Our target is a HigA2-like helix-turn-helix domain-containing protein: MSTARATATADQLDPPRSSPDLEVRELEKRTRLMRIITRLIAVSDLGSREIARRAGLPVQKISDLLAGRLEHLGVDELHALRRTLELEAP

Our starting binder is a nanobody: QVQLVESGGGLVRTGGSLRLSCAASGSLSDIRRVKWYRQAPGLQREWIATIFMDDPTVYASSVEGRFTGSRENEETVYLYLNNLEPEDTAVYYCEVKFRYGEESYWGQGTQVTVSS

A model of the two together, with the target as the first chain:
Amino acid sequence: MSTARATATADQLDPPRSSPDLEVRELEKRTRLMRIITRLIAVSDLGSREIARRAGLPVQKISDLLAGRLEHLGVDELHALRRTLELEAP
Amino acid sequence: QVQLVESGGGLVRTGGSLRLSCAASGSLSDIRRVKWYRQAPGLQREWIATIFMDDPTVYASSVEGRFTGSRENEETVYLYLNNLEPEDTAVYYCEVKFRYGEESYWGQGTQVTVSS
């Protein structure tokens, strides 16, 4: 694992505004959320249009998520999808 | 009336391959997506794959990398089962939703038996 050894993000008096470790962690979080939502969509009894409607999103966002195009989805949109799909559980 | 027929099951040795099909007829609209499930005796039904018509197929982790879903035409969807193990022994079902409508349609199932 070539992740930065020890997180050095807080050990400087004047830390840089961005760091590779922070970008990697953010990408990992978004990827995990995408995979969770993808599974929820795949097992859902709802169709993609109804999921999108309930989440307040265009249906194209469902296709973007399933294709792995995370640059087309904001974190708030991902959370809206997850909330919508989890509310459909009994 | 919509008719769904699963086929392609059978007896195969460990490591073997089968191709299952799910054929839908009698509907006036295109297939929106097909789900595949399986159920072994004494176990709960397990979702294994969802094949969308315009999006990538999604697989359960238990079959990812070994099973491949594909659409071959407007009425037929396939599930290719590779590197089969005895634990894959089950009745396999397809569930279909069409483009227009919210109803799901189920086939009667096709038996897959994997021998040691």

Residues are numbered sequentially along each chain, without an antibody numbering scheme. Every structure and every verdict on binding here comes from computation rather than experiment.

The site includes a target helix carrying T38, R39, A42 and V43, the loop after it, and a helix carrying S63, L66 and A67. The binder's K35, in CDR1, hydrogen-bonds to the backbone of V43 and S44 and forms a salt bridge with D45. Framework W47 rests on the first helix, while CDR2 spans both. We compare each candidate with the parent, the best design so far.

## Candidate 1

We begin with D55→K in CDR2, where the aspartate hydrogen-bonds to target S63 and lies against L66. My guess is that this greatly weakens predicted binding. The model finds no reliable pose, perhaps because a long, positive side chain cannot replace the short acceptor facing S63.

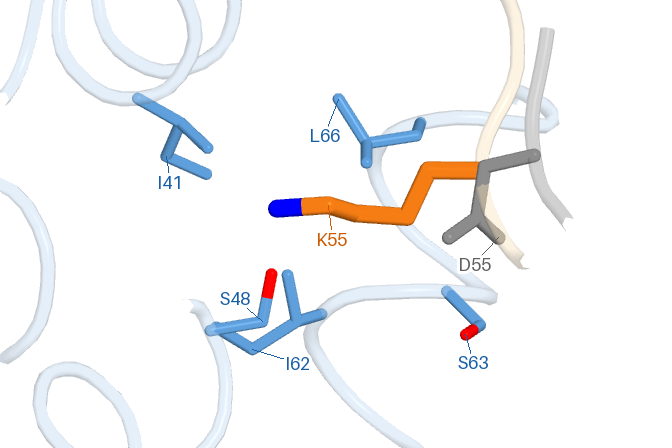
D55→K near target S63 and L66, with the old side chain gray, the new one orange and target residues blue. Throughout, dashed lines are the polar contacts of just the one model drawn; the description keeps to bonds found in a majority of the models.

## Candidate 2

Next come R33→S in CDR1 and F52→L in CDR2. The arginine grazes target S44, and the phenylalanine rests on L66. Given these mutations, the model expects sharply diminished binding. No convincing complex emerges. Both side chains shrink, and either could be responsible.

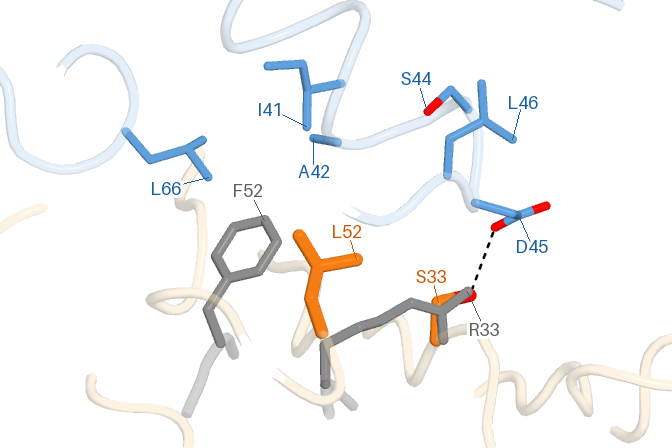
R33→S and F52→L near target S44 and L66.

## Candidate 3

Here we pair R32→F in CDR1 with T50→I in CDR2. R32 just brushes target G47, while T50 sits on A42 and hydrogen-bonds to its backbone. This variant is predicted to bind far worse, and its placement is uncertain. Isoleucine lacks threonine's hydroxyl, a plausible cost, but we cannot separate the two mutations.

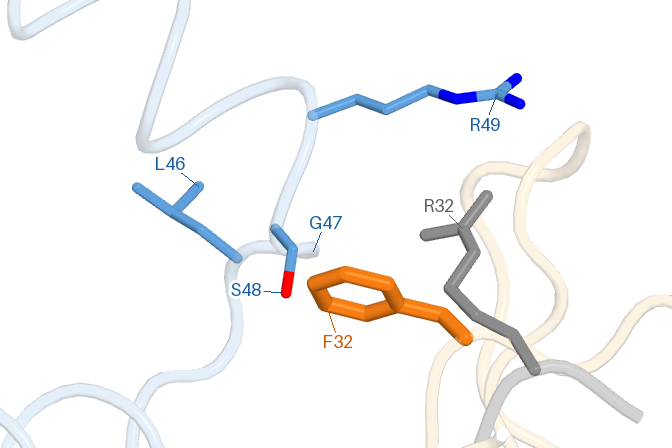
R32→F beside target G47 and S48.

## Candidate 4

Now take R33→K alone, keeping the positive charge at that glancing contact with target S44. Predicted affinity is greatly improved. The lysine hydrogen-bonds to the backbone of I41, S44 and L46. Its compact ammonium group probably fits among the carbonyls at the helix end better than arginine's broad, flat tip. This becomes the parent.

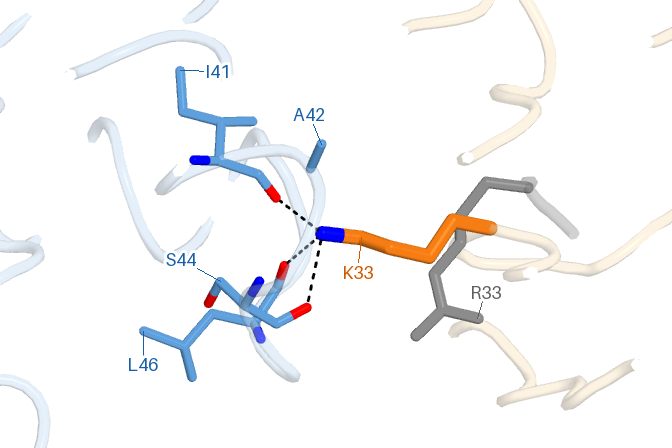
R33→K beside target I41, S44 and L46.

## Candidate 5

R32→E reverses the charge of a residue that now hydrogen-bonds to the backbone of target D45 and touches G47. If you make this mutation, predicted binding goes down. Glutamate hydrogen-bonds to S48, and binder K97 picks up D45 and L46. But binder D55 leaves S63 and P56 leaves L66, so the gains may not repay the losses in CDR2.

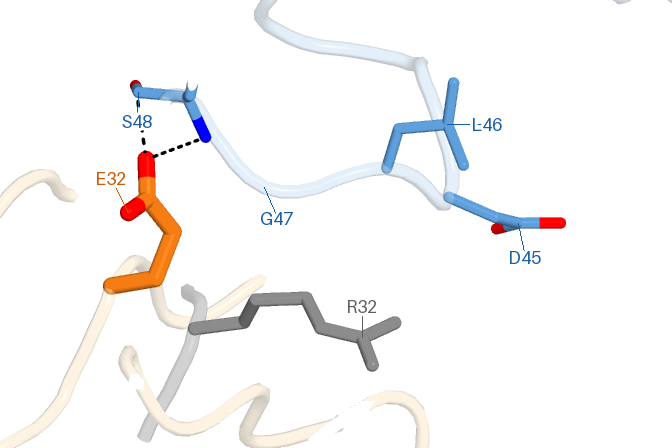
R32→E beside target D45, G47 and S48.

## Candidate 6

Consider D55→G with P56→K. In CDR2, the aspartate meets target S63 and L66, and the proline lies against L66 and A67. These substitutions strongly reduce predicted affinity. The lysine touches L66 and hydrogen-bonds to its backbone, but the glycine makes no lasting contact. Adding glycine while removing proline may also loosen the loop.

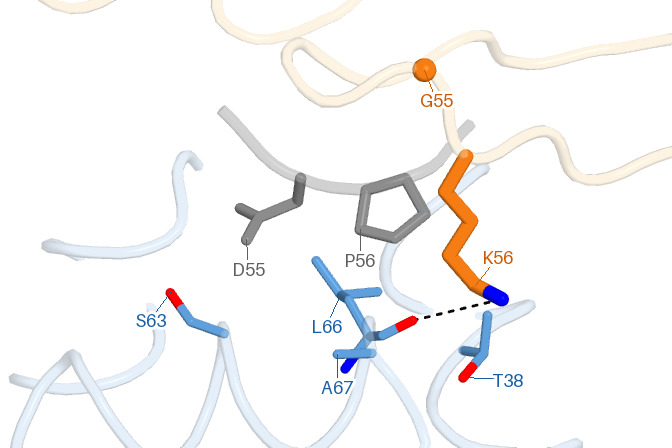
D55→G and P56→K near target S63, L66 and A67.

## Candidate 7

This candidate combines R32→F with T57→V. R32 meets target D45 and G47, while T57, in CDR2, has no stable contact. I read the prediction as stronger binding.

The pose shifts, and F32 nestles against I41, G47, S48, I51, I62 and L66, a largely hydrophobic pocket. Binder D55 lets go of S63 and L66, while P56 reaches T38, and V58 and the Y59 backbone reach R39. V57 still makes no stable contact. Burying the ring is the likely gain, though no candidate isolates it. Both mutations pass into the new parent.

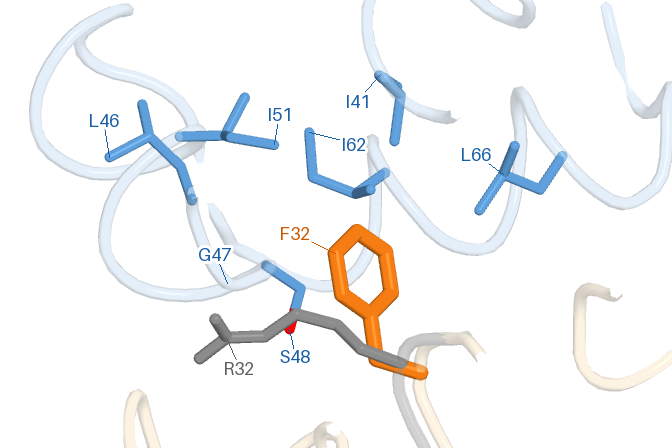
R32→F among target I41, G47, S48, I51, I62 and L66.

## Candidate 8

Next are F32→L, in that pocket, and P56→V, where the proline rests on target T38. Given this pair, the model expects diminished binding. Leucine keeps only G47 and S48, and valine scarcely reaches T38. Lost hydrophobic packing is a likely cause, at either position or both.

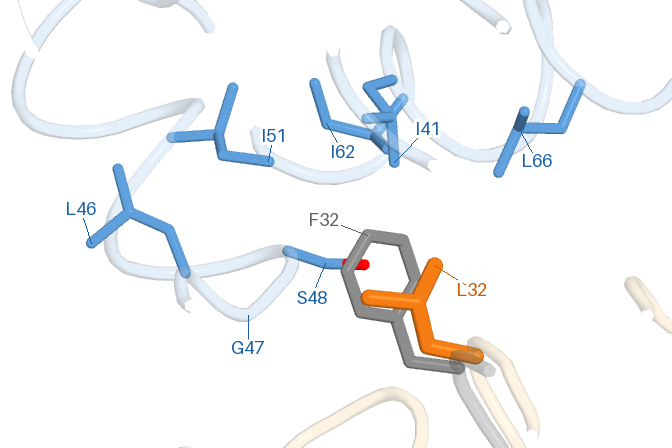
F32→L near target I41, G47, S48, I51, I62 and L66.

## Candidate 9

P56→M changes only the proline against target T38. This variant is predicted to bind about as well as the parent. Methionine keeps T38 and adds L66, so proline seems replaceable here, but the extra contact brings no clear benefit. The parent stays.

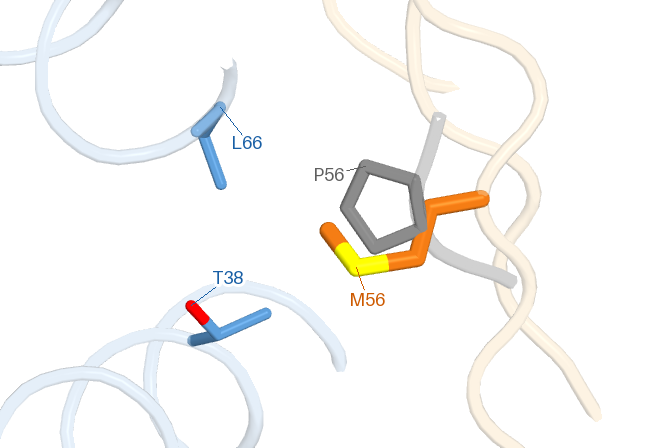
P56→M beside target T38 and L66.

## Candidate 10

Now F32→W enlarges the ring in the pocket, and T50→P replaces the hydrogen-bonding partner of target A42. Predicted affinity is much worse, and the model cannot settle on a pose. Tryptophan may be too large, or proline may distort the binder's strand while removing the hydroxyl.

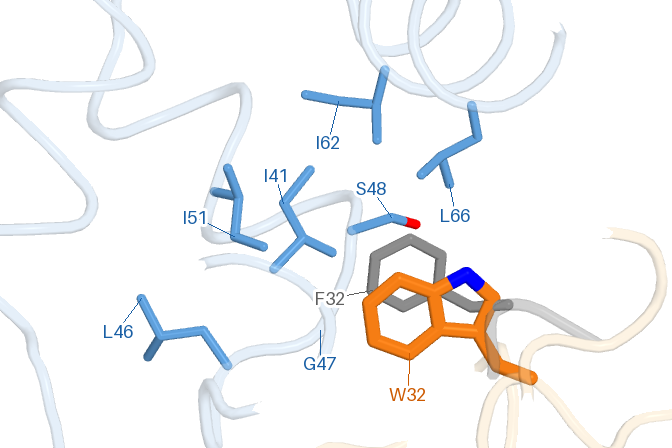
F32→W near target I41, I51, I62 and L66.

## Candidate 11

Here T50→I comes with V58→A. Both original residues touch target A42, and V58 also touches R39. If you make these mutations, predicted binding drops steeply. No dependable pose remains. Losing the hydroxyl and trimming the valine could each weaken the hold on this helix.

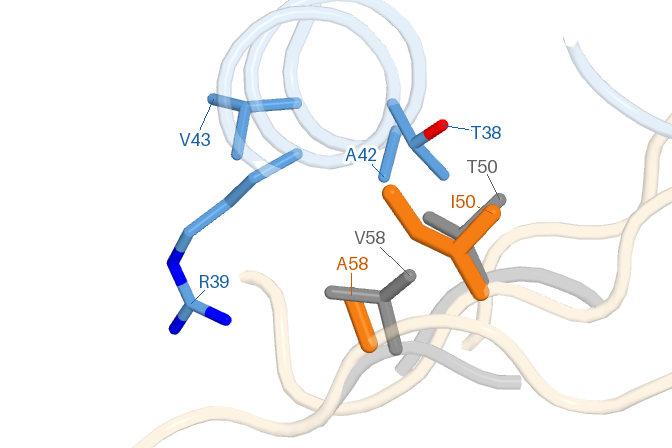
T50→I and V58→A near target R39 and A42.

## Candidate 12

K33→I replaces the lysine bonded to the backbone of target I41, S44 and L46. The substitution greatly reduces predicted affinity, leaving no credible pose. Isoleucine's side chain cannot donate hydrogen bonds, so those carbonyls presumably go unsatisfied.

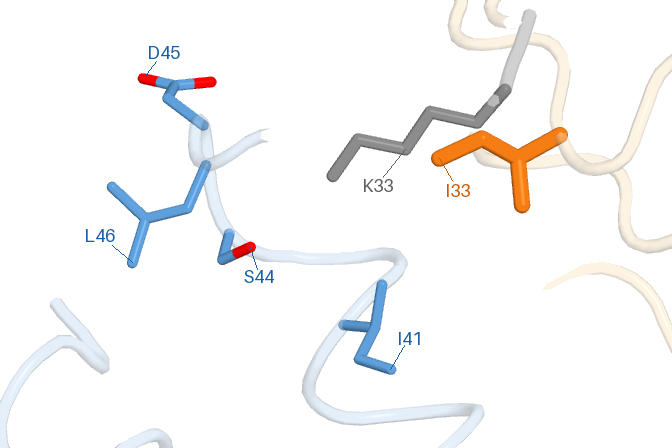
K33→I beside target I41, S44 and L46.

## Candidate 13

We turn to F32→M with Y100→V. F32 occupies the pocket, while Y100, in CDR3, only skims target R49. My reading is that these weaken predicted binding. Valine touches L46, but methionine finds no steady partner. The pose shifts, returning binder D55 to S63 and L66 and giving up the CDR2 contacts with T38 and R39. That reversal suggests the ring holds the parent's pose, although Y100→V may contribute.

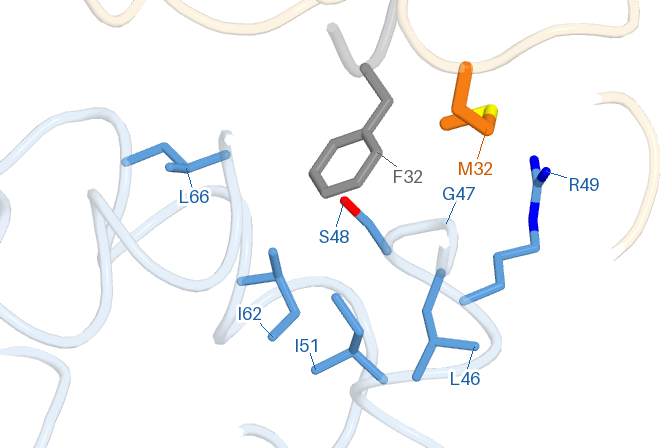
F32→M near target G47, I51, I62 and L66.

## Candidate 14

K35→G removes the side chain that bonds to the backbone of target V43 and S44 and pairs with D45. Given this mutation, the model expects diminished binding. Glycine makes no lasting contact, and binder K33 trades its bond to L46 for one to A42. The lost salt bridge and hydrogen bonds probably explain the decline.

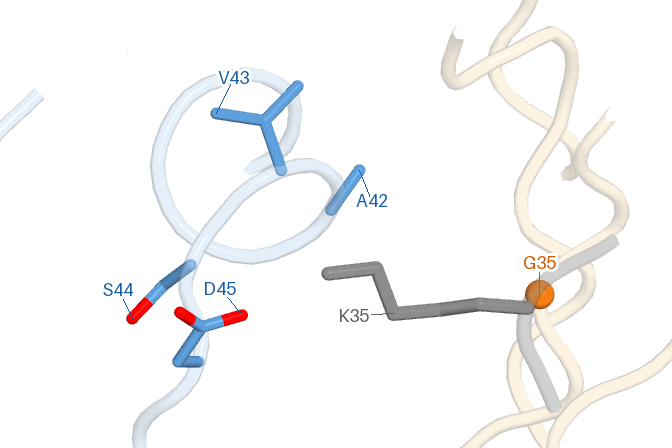
K35→G beside target V43, S44 and D45.

## Candidate 15

E102→L alters a CDR3 glutamate that hydrogen-bonds to the backbone of target G47, R49 and E50. This variant is predicted to bind worse. Leucine keeps no stable contact, and binder F32 loses I51. The carboxylate likely caps the exposed backbone NH groups at the start of a helix, which leucine cannot do.

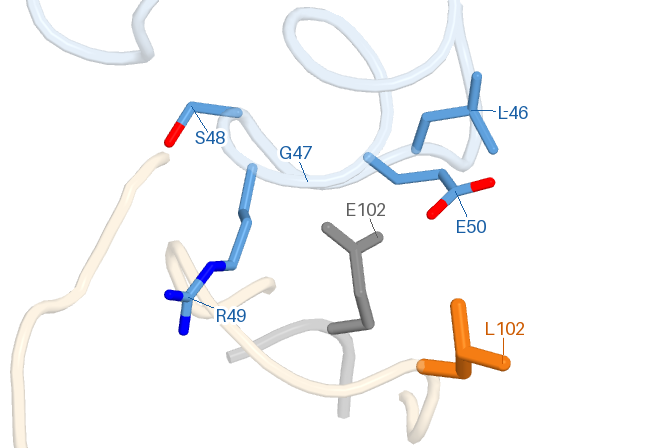
E102→L beside target G47, R49 and E50.

## Candidate 16

T50→M changes just the threonine that sits on target A42 and bonds to its backbone. Predicted affinity is far worse, with no trustworthy pose. Isoleucine, proline and methionine all lack the hydroxyl, and this single mutation supports the idea that the position needs a small hydrogen-bond donor.

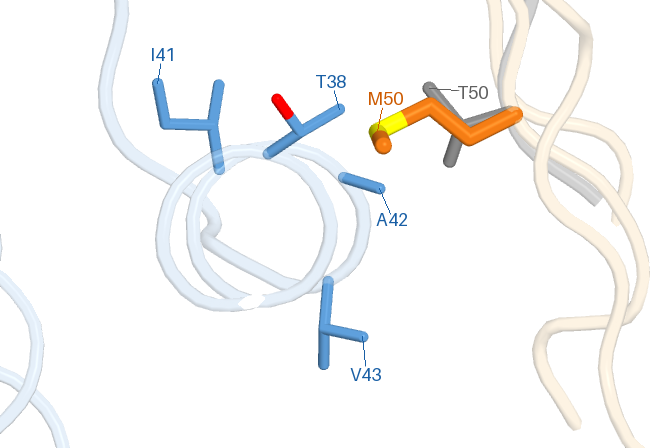
T50→M near target I41, A42 and V43.

## Candidate 17

F52→I replaces the CDR2 ring lying on target I41, A42 and L66. If you make this mutation, predicted binding goes down. Isoleucine touches the same residues, so contacts alone do not explain the result. A flat ring may simply cover them better.

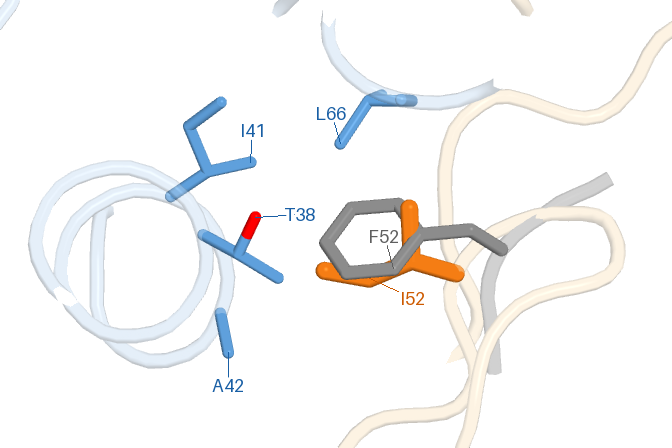
F52→I beside target I41, A42 and L66.

## What this target wants

The best design is candidate 7, carrying R32→F, R33→K and T57→V, and it is predicted to bind far better than the start: QVQLVESGGGLVRTGGSLRLSCAASGSLSDIFKVKWYRQAPGLQREWIATIFMDDPVVYASSVEGRFTGSRENEETVYLYLNNLEPEDTAVYYCEVKFRYGEESYWGQGTQVTVSS

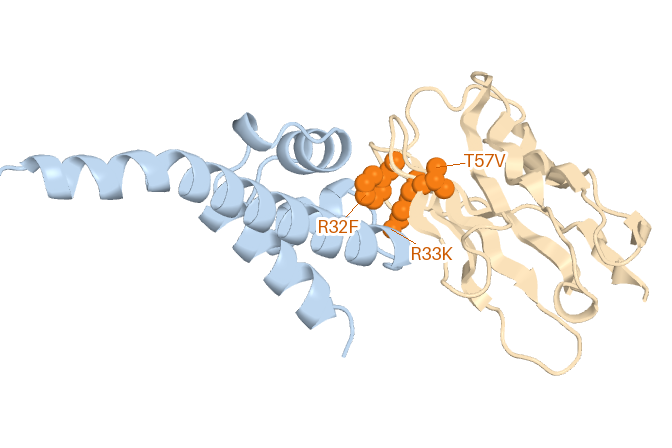
The whole final complex, with the target pale blue, the binder pale orange and the side chains that differ from the start as orange spheres.

The predictions favor polar side chains matched to the target's exposed backbone. Binder K33 and K35 donate hydrogen bonds at the end of the first helix and in the following loop, with K35 also pairing with target D45. Binder T50 offers a small hydroxyl to A42, and E102 offers a carboxylate around G47, R49 and E50.

They also favor phenylalanine at binder positions 32 and 52. F32 fills the pocket lined by target I41, I51, I62 and L66, while F52 covers I41, A42 and L66. Binder W47, V58, Y59, K97 and R99 add supporting contacts, and position 56 tolerates methionine.

Avoid replacing the polar anchors with hydrophobic residues or glycine, and avoid arginine at 33. Be wary of aliphatic replacements for either ring, though those at 32 only appear alongside other mutations. In these predictions, the right chemistry in the right place matters more than simply adding contacts.